# Reading side-chain changes in a nanobody interface

The target is a polyhydroxyalkanoic acid system protein from Gemmatimonadota.

Target sequence: MLIQEVVTDLEPREVVRRAKEFFTTNLSNQAAFVEEEGEGHVKFEIEAGEVLIGTSVRDGRTVVRASTSRLHGELSRFMMTIAPAAEEVRQSLPGPGTSGAG

Starting nanobody, numbered sequentially along the chain: QWQLVESGGGLVQAGGSLRLSCTASGFNVRRNVMGWYRQTAGNEREWVALIFGRGNTNYADSVKGRFTISRDNAKNTVYLQMNSLKPEDTAVYYCTADDFGSPRGAQDYWGQGTPVTVSS

Here is the predicted structure of the unmutated complex.
Amino acid sequence: MLIQEVVTDLEPREVVRRAKEFFTTNLSNQAAFVEEEGEGHVKFEIEAGEVLIGTSVRDGRTVVRASTSRLHGELSRFMMTIAPAAEEVRQSLPGPGTSGAG
Amino acid sequence: QWQLVESGGGLVQAGGSLRLSCTASGFNVRRNVMGWYRQTAGNEREWVALIFGRGNTNYADSVKGRFTISRDNAKNTVYLQMNSLKPEDTAVYYCTADDFGSPRGAQDYWGQGTPVTVSS
Repeated sequence: MLIQEVVTDLEPREVVRRAKEFFTTNLSNQAAFVEEEGEGHVKFEIEAGEVLIGTSVRDGRTVVRASTSRLHGELSRFMMTIAPAAEEVRQSLPGPGTSGAG
Repeated sequence: QWQLVESGGGLVQAGGSLRLSCTASGFNVRRNVMGWYRQTAGNEREWVALIFGRGNTNYADSVKGRFTISRDNAKNTVYLQMNSLKPEDTAVYYCTADDFGSPRGAQDYWGQGTPVTVSS
């Protein structure tokens, strides 16, 4: 289990729109419901779990951070769909590694 | 402003138990993924346990069955109960919070760390 992060050229609202589409239509055997949503984040409730996706803007680009308690592979697949074609094959395995102390 | 205040670290014999606490302020723990990481000298920080806003938990394989993460929403506090401690558990333990819905953008936060030493 881990926190996943990608950089994308999509606007935060578009990330949220695509997340809603992905998790409500592309899961083969899971019902996902939007529990909370804003212009740059969304939280899904799933059976015995959740998916959280948030965004920030850094240097004019959108940074997407996401985590889930159960749908790790599915979340990784979603994150790959929003990465630029030349960008992000480095979906993180566990261990944030170098996440800063706050 | 976010604050994470850790306590409960110290020296304990192998086989013993210790309970770490982390009190958060400035956010609602139900919205956030709270957790614990640890770091031994000369190594990268490693994930230990996470608790999600709905109460679901995940554990690193090295601690499953020995450590339990829990949360008291009324006190805005997360605990790590560490049982059957081994010398290999010696580390600085960090409380973390991941805020996915912040108006300023998704971000993680870390406490100052609390050292745990397990003597053989």

Every structure here is computed, and each verdict on binding comes from assessing those models rather than from measurement.

## 1. R31K

The first candidate replaces the binder's R31, a CDR1 arginine that forms a salt bridge with target E36, with lysine. Predicted binding is about the same, so the starting design remains the reference, the best design so far.

K31 keeps the positive charge but has no steady contact with the target. Since the salt bridge goes at no apparent cost, it probably contributes little.

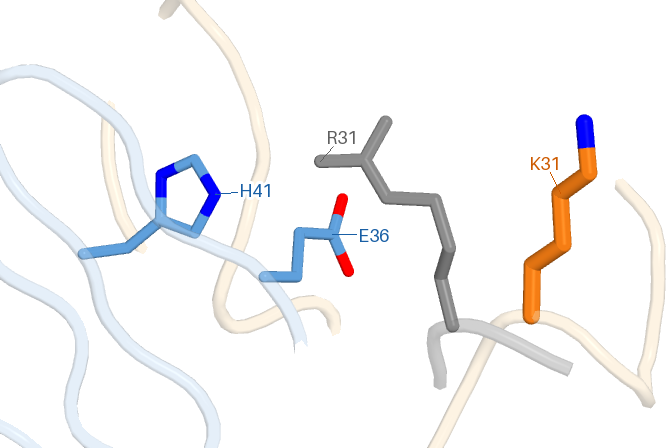
R31K is shown with the old side chain in gray, the new one in orange, and target E36 and H41 in blue. These views use one predicted model apiece and draw its polar contacts as dashes; the text goes by what most predictions agree on, which may be fewer bonds.

## 2. F52Y

In CDR2, the binder's F52 rests against target E50, L52, S67, T68 and S69. Changing it to tyrosine makes predicted binding stronger, and this candidate becomes the reference.

Y52 keeps all those neighbors and adds hydrogen bonds to target S67 and the backbone of T68. The likely advantage is that the hydroxyl finds polar partners while the ring preserves the existing fit.

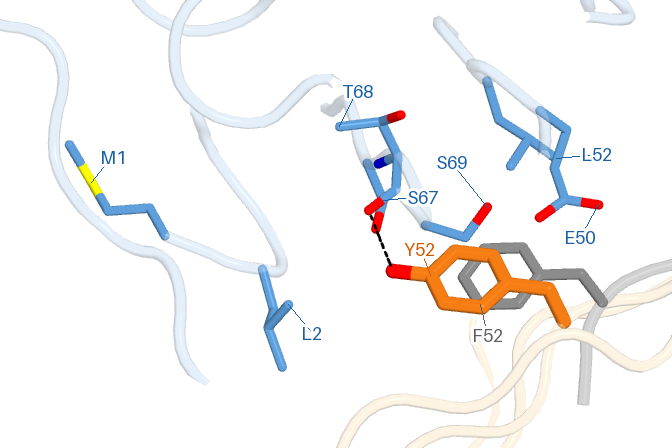
F52Y is shown among target E50, L52, S67, T68 and S69.

## 3. D108E

The binder's D108, in CDR3, lies against target R65 and is lengthened to glutamate. The change leaves predicted binding essentially level and is not kept.

E108 still touches target R65 and now forms a salt bridge with it. The attraction may be offset by the cost of taking charged groups out of water and restraining a longer side chain.

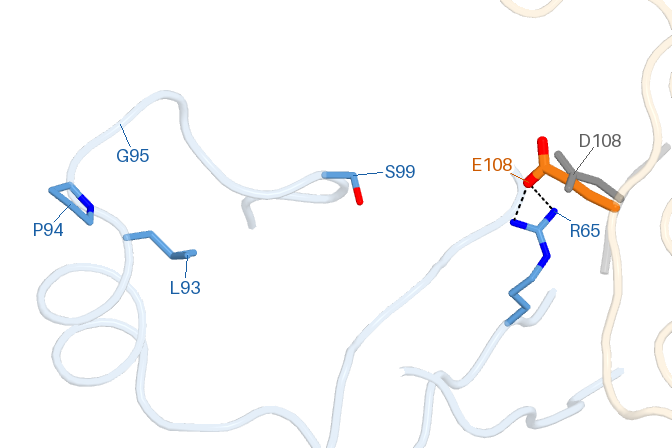
D108E appears with target R65, P94, G95 and S99.

## 4. D108Q

The same aspartate beside target R65 now becomes glutamine, removing its charge. Again, predicted binding hardly moves, and the reference keeps D108.

Q108 contacts target R65 and P94, while the binder's N58 gains a hydrogen bond to target H72. With aspartate, glutamate and glutamine faring alike, a negative charge here seems unnecessary in this background.

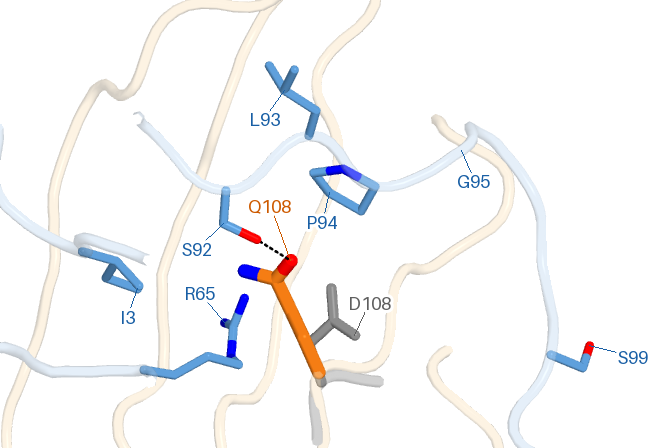
D108Q is drawn with target residues including I3, R65 and P94.

## 5. R104F

This candidate puts phenylalanine in place of the binder's R104, a CDR3 residue with no lasting target contact. Predicted binding is comparable to that of the reference, which stays as it is.

F104 finds no steady partner either. Even a drastic switch from charged to aromatic apparently matters little when neither side chain engages the target.

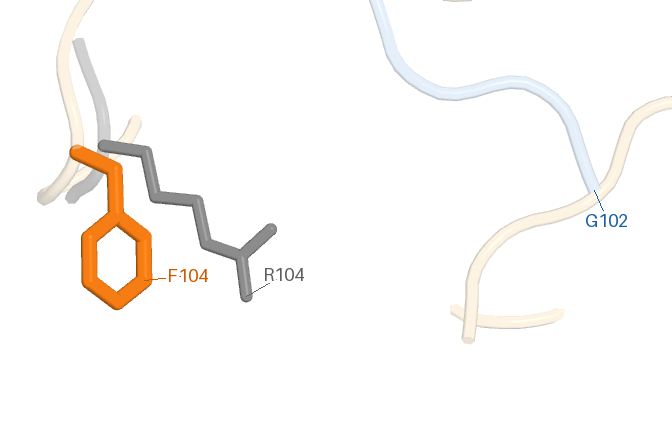
R104F is shown with target G102.

## 6. Y52T

Threonine replaces the binder's Y52, which touches target E50, L52 and S67 through S69 and hydrogen-bonds to S67 and the T68 backbone. Predicted binding is far weaker, so the tyrosine stays.

The model cannot place this candidate reliably on the target, leaving no new contacts to interpret. Threonine has a hydroxyl too, but it is probably too short to cover the ring's surface or reach the same partners.

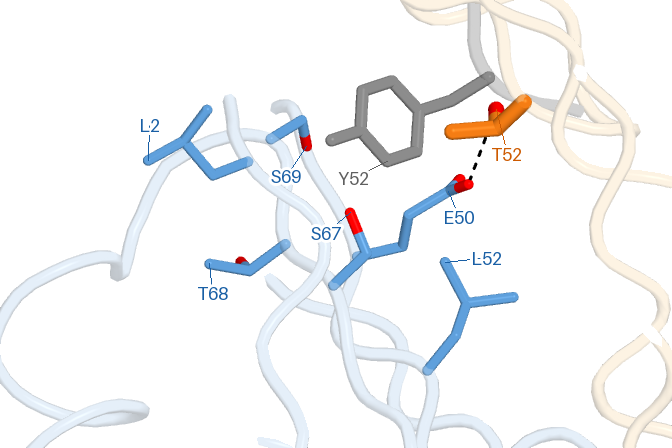
Y52T is pictured with target E50, L52, S67, T68 and S69.

## 7. G101L

The binder's G101, in CDR3, only grazes target H41. With leucine in its place, predicted binding is stronger, and G101L joins F52Y in the reference.

L101 lies against target H41, K43 and L52, and its backbone hydrogen-bonds to H41. Next door, the binder's F100 trades contact with target G54 for I3. Leucine plausibly fills space that glycine leaves empty, meeting a histidine ring, another leucine and the hydrocarbon stretch of a lysine.

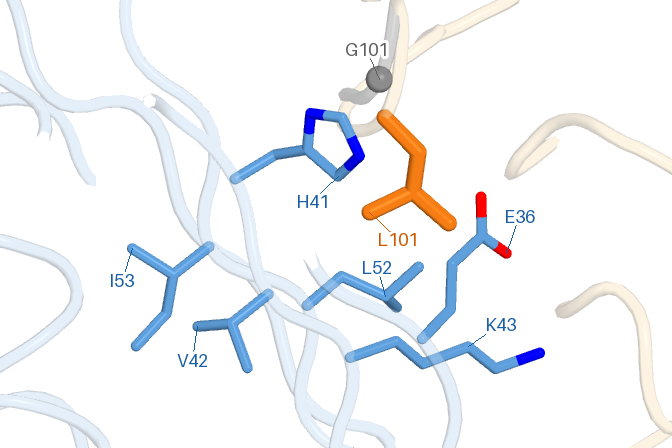
G101L is shown beside target H41, K43 and L52.

## 8. F100N

The binder's F100, in CDR3, sits on target I3, L52, R65, A66 and S67, and here becomes asparagine. The result is much weaker predicted binding, and the reference is unchanged.

No dependable bound arrangement emerges. Judging from the phenylalanine's contacts, a small polar amide is likely a poor substitute for a broad nonpolar ring on these target strands.

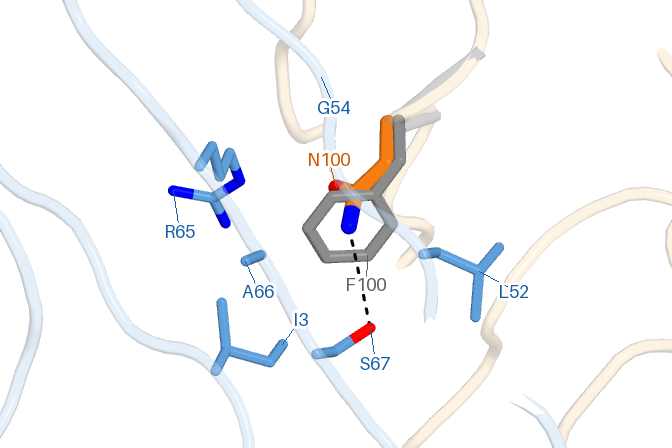
F100N appears with target I3, L52, R65, A66 and S67.

## 9. L50N and R54N

Two CDR2 residues of the binder become asparagine: L50, which touches target L2 and I3, and R54, which contacts target E45 and E50 and forms a salt bridge with E45. Together they weaken predicted binding, and neither is carried forward.

N50 retains target L2 but loses I3. N54 loses target E45, though it still touches E50 and makes a backbone hydrogen bond to it. Reduced nonpolar contact, the missing charge pair or both could be responsible, as this candidate does not separate them.

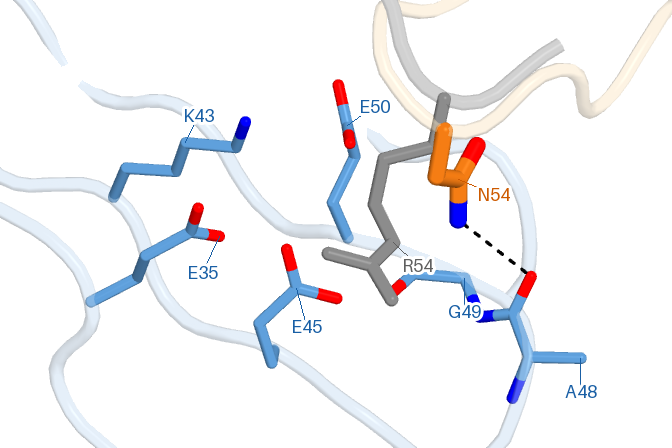
R54N is drawn with target K43, E45, G49 and E50.

## 10. Y52T

Threonine is tried at binder position 52 again, now with L101 present. The tyrosine it replaces contacts target E50, L52, T68 and S69 and hydrogen-bonds to S67 and the T68 backbone. Predicted binding once more becomes far weaker, and Y52 is retained.

The candidate again lacks a trustworthy placement. The added contacts of L101 apparently cannot make up for losing the ring.

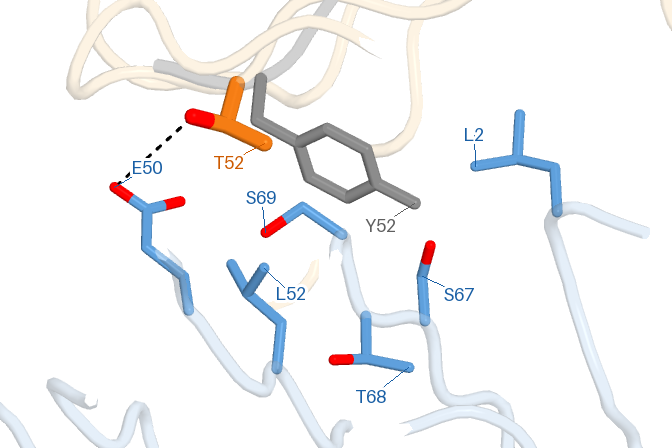
Y52T is shown with target L2, E50, L52 and S67 through S69.

## 11. A106Y

The binder's A106, in CDR3, touches target G54 and shares a backbone-to-backbone hydrogen bond with T55. A change to tyrosine gives stronger predicted binding and enters the reference.

Y106 preserves that bond and spreads over target G54, T55 and R65. Meanwhile, the binder's D98 loses its salt bridge to target R65, and D108 loses contact with that arginine. The wider surface covered by the ring seems to outweigh these losses.

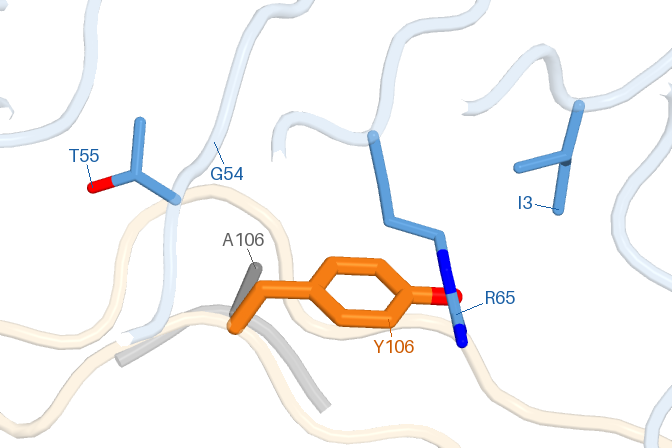
A106Y is pictured with target I3, G54, T55 and R65.

## 12. F100M

Methionine takes the place of the binder's F100, which now contacts target I3, L52, I53, R65, A66 and S67. Predicted binding comes out weaker, so the reference keeps phenylalanine.

M100 reaches the same residues except I53, and other contacts shift in both directions. The penalty is smaller than with asparagine earlier, suggesting that nonpolar bulk does part of the job and that a flat, rigid ring does it better.

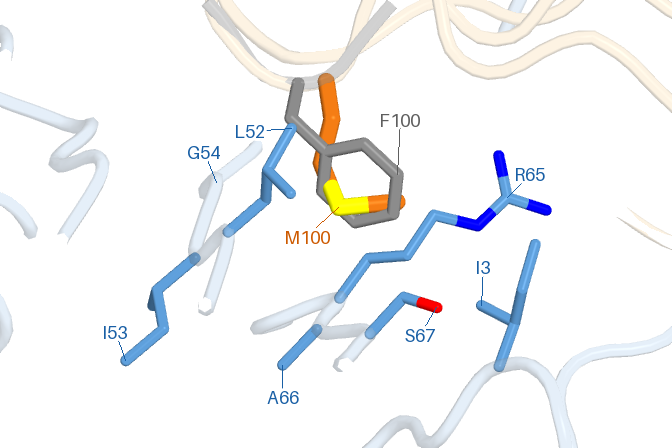
F100M is shown among target I3, L52, I53, R65, A66 and S67.

## 13. R104E and D108E

Glutamate replaces both the binder's R104, which has no steady partner, and D108, which now only brushes target T98 and S99. There is no appreciable difference in predicted binding, and the pair is set aside.

E104 also lacks a steady contact. E108 hydrogen-bonds to target T98 and pairs backbone to backbone with target G100. These bonds involve the target's terminal loop, whose likely flexibility may limit their value.

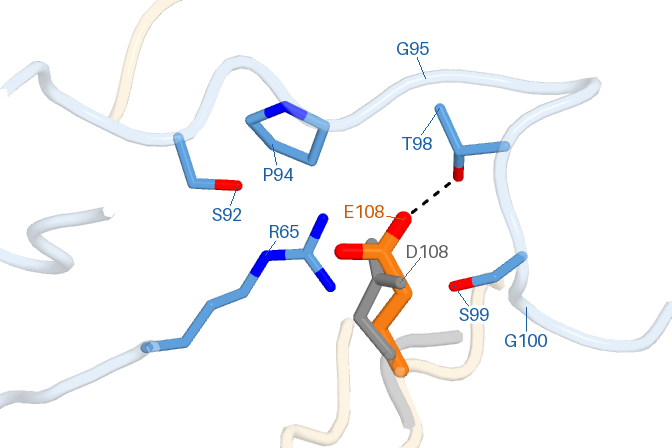
D108E appears with target R65, T98, S99 and G100.

## 14. N32L and D108E

Here D108E is paired with a change to leucine at the binder's N32, in CDR1. In the reference, N32 has no steady target contact and D108 lightly touches target T98 and S99. Predicted binding is stronger, and both changes pass into the reference.

L32 makes no steady contact, while E108 hydrogen-bonds to target T98 and the backbone of G95. The binder's framework also gains contacts: Y37 with target G95, R45 with the backbone of target P96, and W47 with target I3.

A better fit against the terminal loop is one possible reason, but neither change can take the credit alone. D108E is neutral in its earlier settings, N32L is never tested by itself, and the contacts do not explain what L32 contributes.

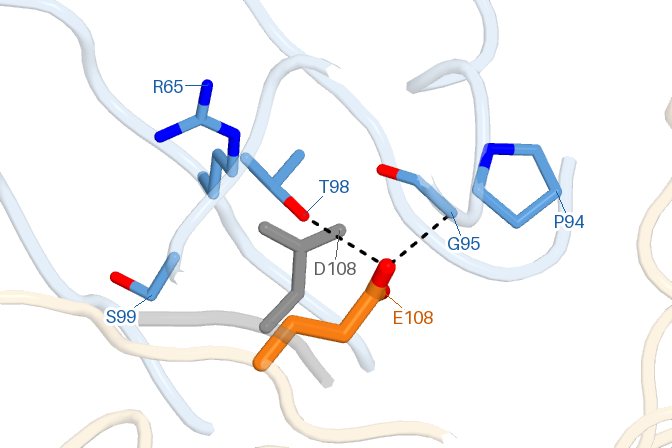
D108E is drawn with target R65, P94, G95, T98 and S99.

## 15. L50F

The binder's L50, nestled against target L2 and I3, is enlarged to phenylalanine. This candidate has weaker predicted binding, and leucine stays.

F50 touches the same residues, but the binder's Y37 loses target G95, and its R45 loses both contact and a hydrogen bond with target P94. The larger ring may disturb how the terminal loop settles on the framework.

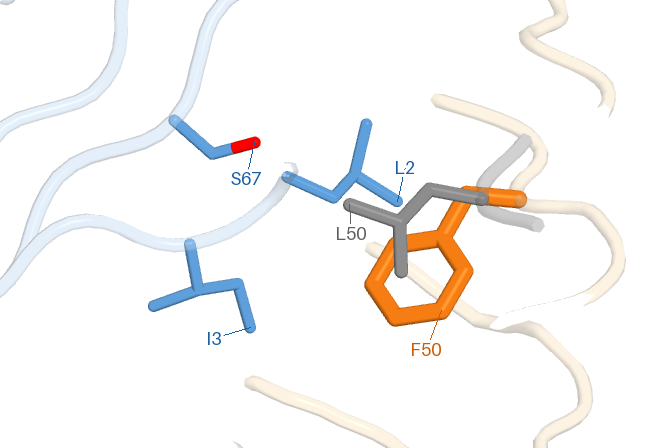
L50F is shown with target L2, I3 and S67.

## 16. N58H

In CDR2, the binder's N58 touches target L2 and hydrogen-bonds to the backbone of T68. When it becomes histidine, predicted binding is weaker, and the change is dropped.

H58 keeps target L2, adds contact with S69 and moves its hydrogen bond to the S69 backbone. The framework contacts gained in candidate 14 disappear. The bulkier ring may shift the binder enough to loosen contacts elsewhere.

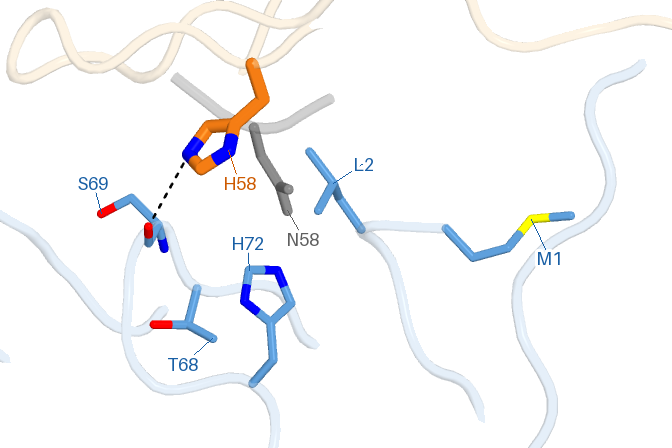
N58H appears with target L2, T68, S69 and H72.

## The resulting design

Candidate 14 is the best overall, carrying N32L, F52Y, G101L, A106Y and D108E. Its predicted binding is far stronger than that of the start, and its interface is modelled with confidence.

Final sequence: QWQLVESGGGLVQAGGSLRLSCTASGFNVRRLVMGWYRQTAGNEREWVALIYGRGNTNYADSVKGRFTISRDNAKNTVYLQMNSLKPEDTAVYYCTADDFLSPRGYQEYWGQGTPVTVSS

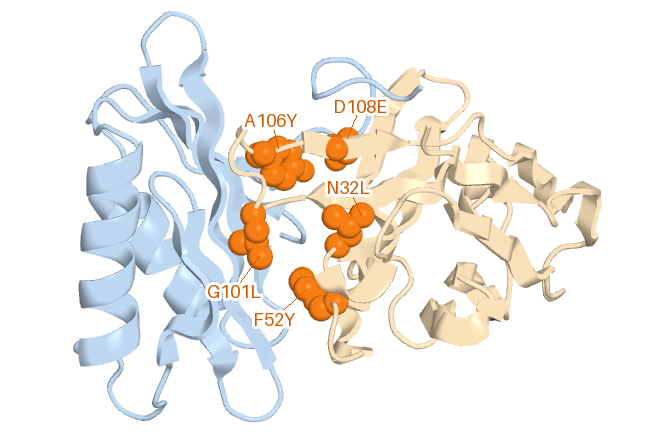
The whole final complex is shown with the target in pale blue, the binder in pale orange, and side chains that differ from the start as orange spheres.

## What this target wants from a binder

The predictions favor large aromatic or nonpolar side chains across the target's strands. Binder positions 52 and 100 are the most sensitive of those tested. Tyrosine at 52 combines a ring with hydrogen bonds to target S67 and T68, while phenylalanine at 100 covers the patch around target I3, L52 and A66. Leucine at 101 extends the interface toward target H41 and K43, and tyrosine at 106 toward target R65.

Near the target's N terminus, the models prefer the binder's moderately sized L50 and N58 to rings. They also favor L32 with E108, and keeping R54 opposite target E45, though both preferences rest on paired changes. Framework residues Y37, R45, W47 and W110 meet the target's terminal loop, but no alternatives are tested there.

The predictions argue against removing the rings at binder positions 52 and 100, or adding rings at 50 and 58. They show little return from the changes tried at 31 and 104, or from simply adding a salt bridge at 108.